# Tuning a minibinder for an EF-Tu C-terminal domain protein

The target is the translation elongation factor EFTu/EF1A C-terminal domain-containing protein from Chryseobacterium.

Target sequence: MEKHLLHFKAQINYFSTERGGLITPVSTGYRSEIKFPFELNSYIAIQNFADTDLIFPGDLASVNITLMNAEPFLEKLYKGMDFQLSDNSGIIADGIVTEVYKG

Starting binder sequence: LRLLFEVKMPDQNMTFFLFEFDESEDPDVIISEVIRRAKERFGPDVKVYHRLKRIDGKYRLSVVVKMPPPQ

This is the structural model for those sequences.
Amino acid sequence: MEKHLLHFKAQINYFSTERGGLITPVSTGYRSEIKFPFELNSYIAIQNFADTDLIFPGDLASVNITLMNAEPFLEKLYKGMDFQLSDNSGIIADGIVTEVYKG
Amino acid sequence: LRLLFEVKMPDQNMTFFLFEFDESEDPDVIISEVIRRAKERFGPDVKVYHRLKRIDGKYRLSVVVKMPPPQ
């Protein structure tokens, strides 16, 4: 039986457009850059929305995250870890890890 | 009811609308009318999502109309 390769769950505050965040809503599966404190590398975070099809600018959501090409970093994840999401226009969200999936 | 902008997002099969209206308007009435017009324009099978926000004495209404996937 195959399962999604989910790395962690987070509570994510997507910034409103007025704060320079998302310009439009985004659908589940949205990909953006993620950067963690004290980590030189950034990664791509695939955002799987657990309870909705869409996130609007300004929403607070619980999100399942898959990190791309992040295998050596996964052991550093912990509950309470901060991070930022960004796109071409800048930083669009901040988040906190609420659950690390065992892998 | 003032349309501030409309953005087609074809890769996500969605169109986004941003509306603004006075606080004196009843938002439930406005939302119902927007949903009705969306289904007239895009078909009865679309999903309509919305968020209402109050800013500086006005309402801002964000609306997404999501089309069913093509068969």

Every structure here is predicted, and each verdict on binding is computed from those structures rather than measured.

## 1. N13->K

Binder residue N13 sits in a loop and has no steady contact with the target. Does N13->K make the design a weaker binder in the prediction?

No, predicted binding is about the same, and the starting design stays. K13 also finds no lasting partner, which probably explains why the added charge matters so little.

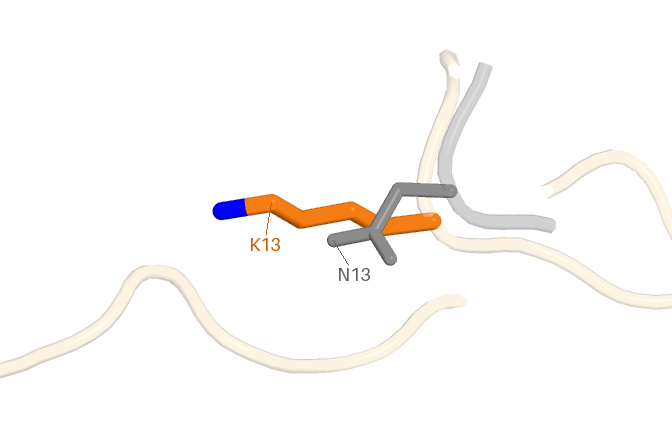
N13->K is shown with the old side chain gray and the new one orange; target residues, blue in close-ups, are too distant to appear here. In every panel, a dashed line is a polar contact in that particular model; the discussion ignores those that don't recur across predictions.

## 2. R51->Y + K53->G

On the binder's third strand, R51 rests against target F56 and forms a salt bridge with target D59, while K53 pairs with target E18. Does the R51->Y + K53->G candidate enhance predicted binding?

No, it reduces predicted binding and is dropped. It cannot be placed reliably on the target, so its contacts are unknown. Removing two positive charges that face acidic residues is a plausible cause.

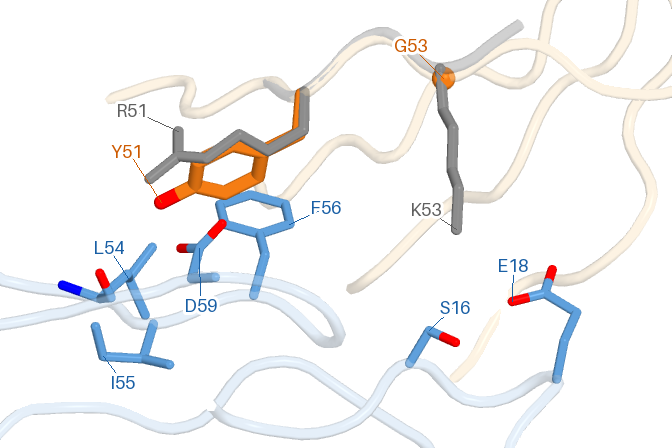
R51->Y + K53->G is laid onto the earlier design's pose, near target E18, F56 and D59.

## 3. M9->R + M14->K

The binder's loop residue M9 touches target T24, and M14, on its second strand, touches target L54. Could M9->R + M14->K weaken the modelled interaction?

Yes, it is predicted to, so both methionines stay. No dependable binding arrangement emerges. Charged side chains may be poor substitutes for these nonpolar contacts, although the two effects cannot be separated.

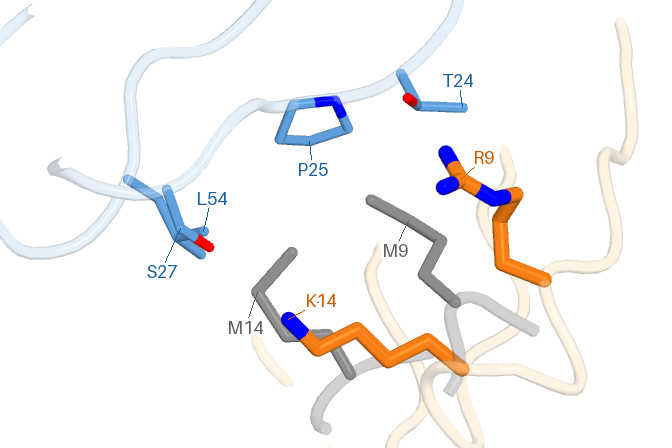
M9->R + M14->K is shown with target T24, P25, S27 and L54.

## 4. F5->R

F5, on the binder's first strand, makes no consistent target contact. Is F5->R expected to make this a weaker binder?

No, computed binding is essentially unchanged, and the mutation is not kept. R5 only grazes target I23, whose nonpolar side chain presumably offers little to a charge.

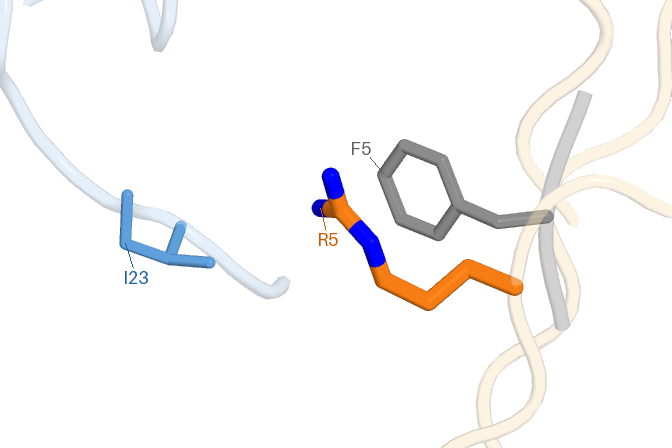
F5->R is shown beside target I23.

## 5. F16->Y + K53->R + S62->G

Binder F16, on the second strand, lies against target T24 and P25. Binder K53 pairs with target E18, and binder S62, on the fourth strand, meets target F56. Does F16->Y + K53->R + S62->G enhance predicted binding?

Yes, it greatly enhances predicted binding, and this becomes the best design so far. Y16 keeps both contacts and also reaches target F56, which G62 now only brushes. R53 preserves the salt bridge. Elsewhere, binder F5 settles against target I23, and binder Q12 loses its hydrogen bond to the backbone of target S27. Glycine may make room for the target's aromatic ring while tyrosine helps enclose it, but no single mutation can be credited.

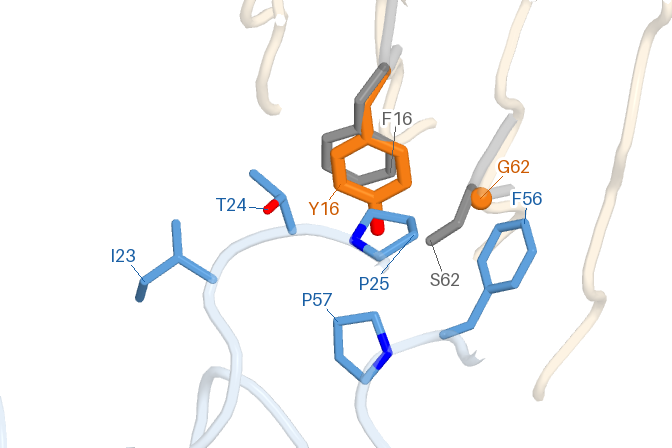
F16->Y and S62->G are shown with target I23, T24, P25, F56 and P57.

## 6. R60->S + G62->F

On the binder's fourth strand, R60 forms a salt bridge with target E18, and G62 lies just within reach of target F56. Could R60->S + G62->F weaken the predicted interaction?

Yes, the prediction is far weaker, and the candidate is discarded. Its position on the target is uncertain. Phenylalanine may fill space that target F56 needs, and losing the arginine's charge could also contribute.

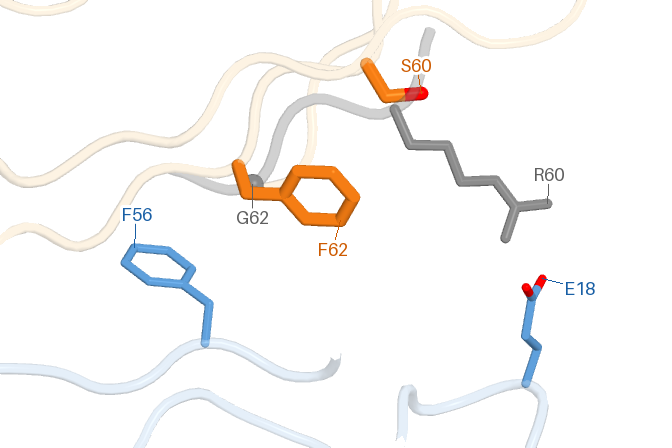
R60->S + G62->F is shown with target E18 and F56.

## 7. F5->M

In the best design so far, binder F5 leans on target I23. Does F5->M make it a weaker binder in the model?

No, it is predicted to be a stronger one, and M5 is carried forward. Methionine contacts the same isoleucine, so a change of partners does not explain the gain. Its flexible, nonpolar chain may fit that branched residue better than a rigid ring does.

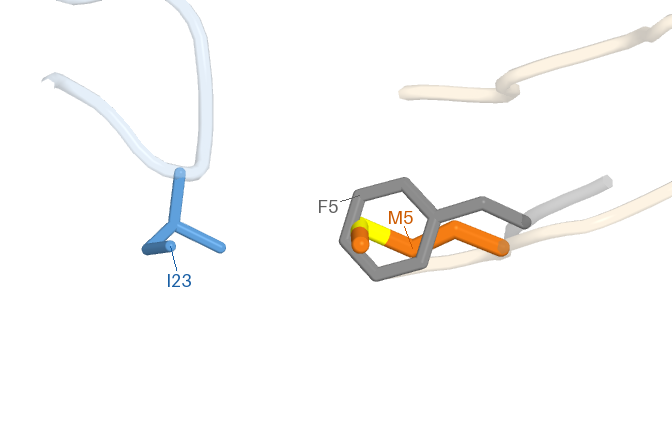
F5->M is shown beside target I23.

## 8. Y49->I + V63->F + V64->R

Binder Y49, on the third strand, hydrogen-bonds to target D53 and lies against target D53, L54 and F56. On the binder's fourth strand, V63 skims target F56, while V64 nestles among target P25, L54 and F56. Does Y49->I + V63->F + V64->R enhance modelled binding?

No, it sharply reduces modelled binding, and none of the three is kept. No trustworthy complex is predicted. Isoleucine cannot supply tyrosine's hydrogen bond, and arginine would bring a long, charged chain into a nonpolar patch. Either could be responsible, as could the extra bulk at binder position 63.

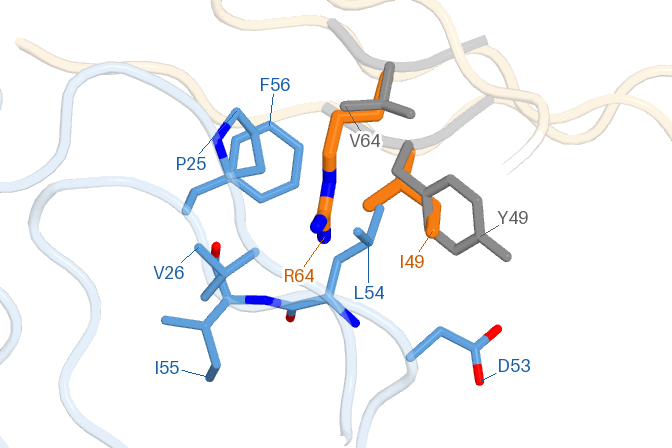
Y49->I and V64->R are laid onto the earlier design's pose, near target P25, D53, L54 and F56.

## 9. V7->T + Y16->M + V64->M

V7, on the binder's first strand, touches target T24. Binder Y16 covers target T24, P25 and F56, and binder V64 meets target P25, L54 and F56. Could V7->T + Y16->M + V64->M weaken the computed interaction?

Yes, it is expected to weaken it greatly, so the best design so far stands. The new contacts cannot be read with confidence. Methionine is still nonpolar, which hints that shape matters around target P25 and F56, though the more polar T7 may share the blame.

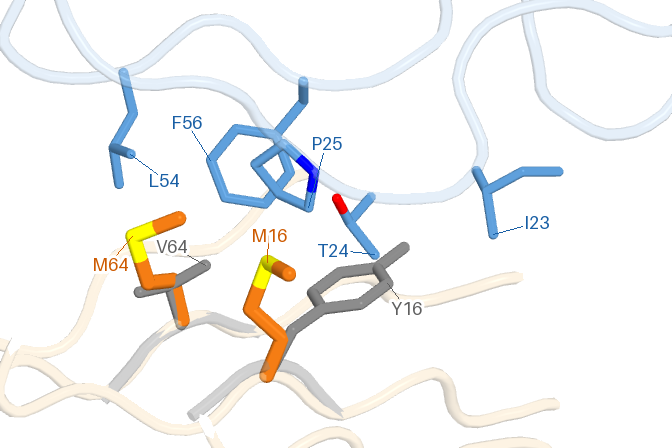
Y16->M and V64->M are laid onto the earlier design's pose, near target T24, P25, L54 and F56.

## 10. M14->I + R53->I

Binder M14 contacts target L54. Binder R53 forms a salt bridge with target E18 and a hydrogen bond to the backbone of target P57. Does M14->I + R53->I give a weaker predicted binder?

Yes, a far weaker one by prediction, and it is set aside. I14 only grazes target L54, and I53 hardly reaches target P57, with both polar links gone. Binder M9 gains a contact with target T24. Isoleucine appears too short at both sites, and it cannot replace arginine's charge.

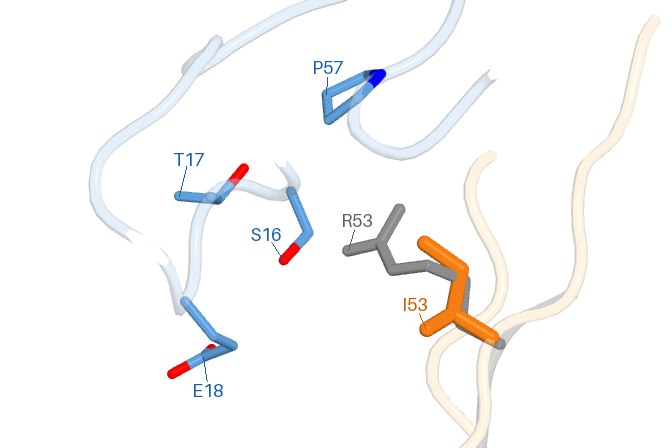
R53->I is shown with target S16, T17, E18 and P57.

## 11. Y16->A + H50->N

Binder Y16 spans target T24, P25 and F56, whereas H50, on the binder's third strand, only brushes target F56. Does the Y16->A + H50->N candidate enhance predicted binding?

No, predicted binding falls steeply, and neither mutation is kept. The binder has no reliable placement. Losing the broad aromatic surface seems the likelier cause, given how little H50 touches, but an effect of N50 is not excluded.

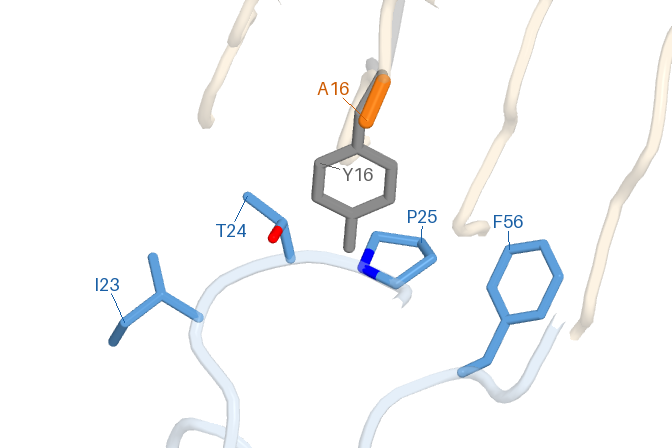
Y16->A is shown with target I23, T24, P25 and F56.

## 12. Y16->A + G62->D + V64->I

Binder Y16, G62 and V64 all border target F56, the glycine only lightly. Y16 also meets target T24 and P25, and V64 meets target P25 and L54. Could Y16->A + G62->D + V64->I weaken the modelled interaction?

Yes, the modelled loss is large, and the candidate is dropped. Again no dependable complex appears. Both candidates carrying A16 fare badly, which fits a need for the ring. Here an aspartate beside a nonpolar surface, or the larger I64, may add to the damage.

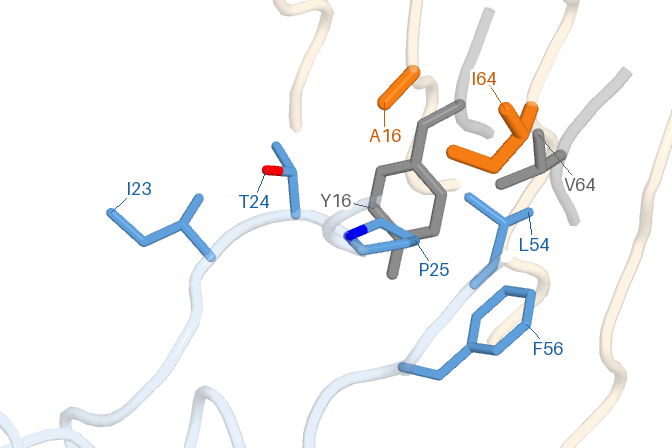
Y16->A and V64->I are shown with target T24, P25, L54 and F56.

## 13. M5->W + M14->F + I55->H

Binder M5 touches target I23, binder M14 touches target L54, and I55, on the binder's third strand, rests against target E18. Is M5->W + M14->F + I55->H expected to make a weaker binder?

Yes, it is predicted to be weaker, and it is not adopted. W5 has no steady target contact, although F14 reaches target P25 as well as L54 and H55 stays against target E18. Binder Q12 regains its hydrogen bond to the backbone of target S27. Tryptophan may be too bulky to settle on target I23, and that loss may outweigh the gains.

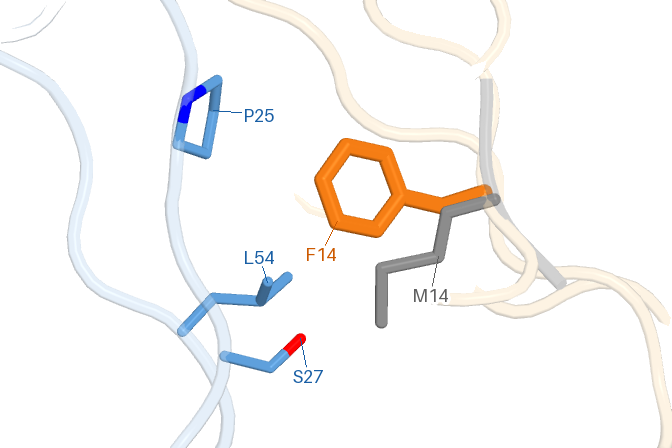
M14->F is shown with target P25, S27 and L54.

## 14. R51->V

Binder R51 lies along target F56 and pairs with target D59. Does R51->V enhance computed binding?

No, it greatly reduces computed binding, so R51 stays. V51 still touches target F56 but cannot form the salt bridge. Binder R53 gives up its bridge to target E18, instead pairing with target D59 and touching target G58. Binder M5 loses target I23, and binder R60 stops packing against target E18. This lone mutation shows the arginine's value in the model: its charge pair seems to keep the surrounding contacts aligned.

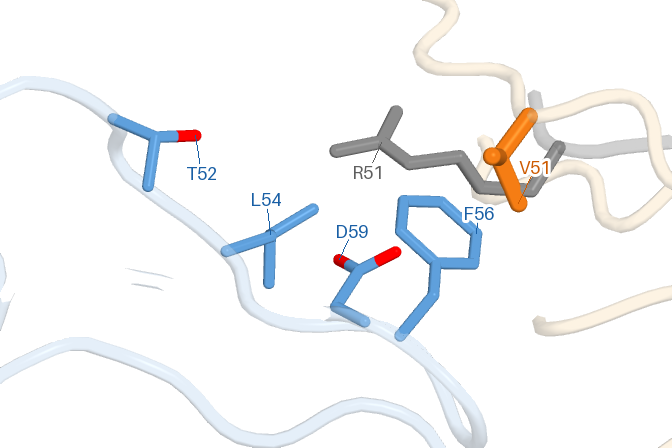
R51->V is shown with target T52, L54, F56 and D59.

## 15. I55->H + R60->L

Binder I55 and R60 both lie against target E18, and R60 also forms a salt bridge with it. Could I55->H + R60->L weaken the predicted interaction?

That is unlikely; the pair is predicted to strengthen it, and this becomes the best design so far. H55 keeps the contact with target E18, L60 scarcely reaches it, and binder Q12 loses its hydrogen bond to target S27. These contacts do not explain the gain. Binder R53 may already satisfy the glutamate, leaving a second arginine dispensable.

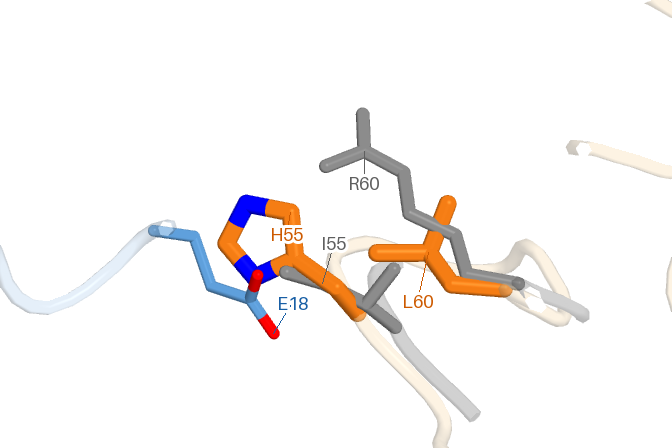
I55->H + R60->L is shown beside target E18.

## 16. M9->Q + K47->R

Binder M9 now rests on target P25. K47, on the binder's third strand, pairs with target D53 in the starting design but has no steady partner here. Does M9->Q + K47->R make a weaker binder in the prediction?

Yes, predicted binding is weaker, and neither mutation is kept. Q9 hydrogen-bonds to target T24, while R47 remains unengaged. Binder V7 gains contact with target T24 and binder Q12 bonds to target S27, but binder M5 leaves target I23. The new hydrogen bonds may not repay the lost nonpolar packing.

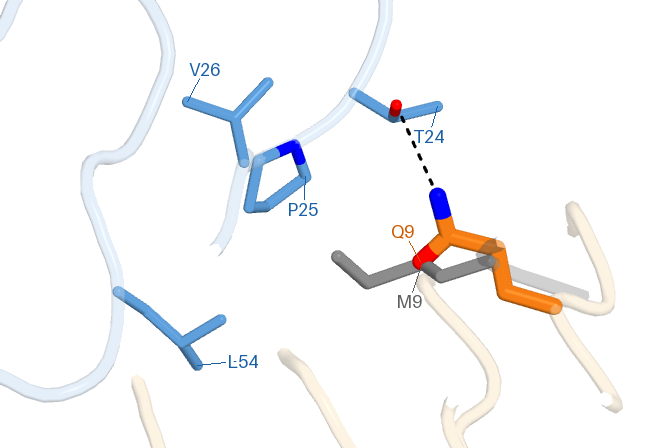
M9->Q is shown with target T24, P25, V26 and L54.

## What this target wants from a binder

The best design overall is candidate 15, which carries F5->M + F16->Y + K53->R + I55->H + R60->L + S62->G and is predicted to bind far better than the start, with a confidently modelled interface.

Final binder sequence: LRLLMEVKMPDQNMTYFLFEFDESEDPDVIISEVIRRAKERFGPDVKVYHRLRRHDGKYLLGVVVKMPPPQ

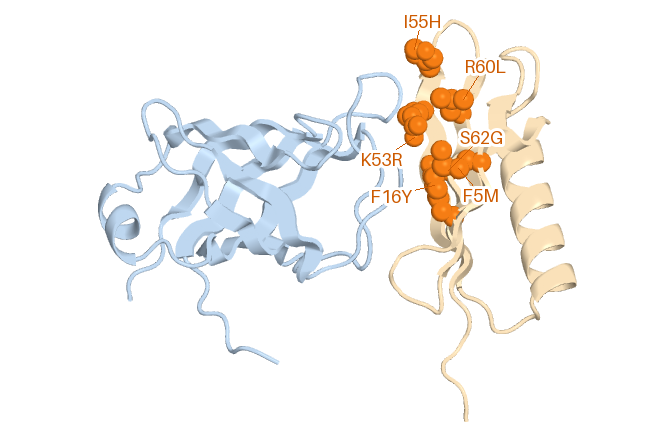
The whole final complex is shown with the target pale blue, the binder pale orange and the side chains that differ from the start as orange spheres.

The predictions favor a closely fitted nonpolar center around target P25, L54 and F56. The binder supplies it with aromatic Y16, compact V64, flexible M9 and M14, and Y49, which also hydrogen-bonds to target D53. Glycine at binder position 62 appears to leave useful room. These preferences come from combined mutations, so each is tentative.

Single mutations give firmer support to two binder residues: M5 against target I23, and R51 across target F56 and D59. Near target E18, the favored design pairs binder R53 with the acid and sets binder H55 alongside, with no need for a charge at position 60. At the edge, binder D11 hydrogen-bonds to target S27.

The predictions disfavor candidates that put charges at binder positions 9, 14, 62 or 64, large rings at 62 or tryptophan at 5, and those that remove the ring at 16 or 49 or the positive charge at 51 or 53.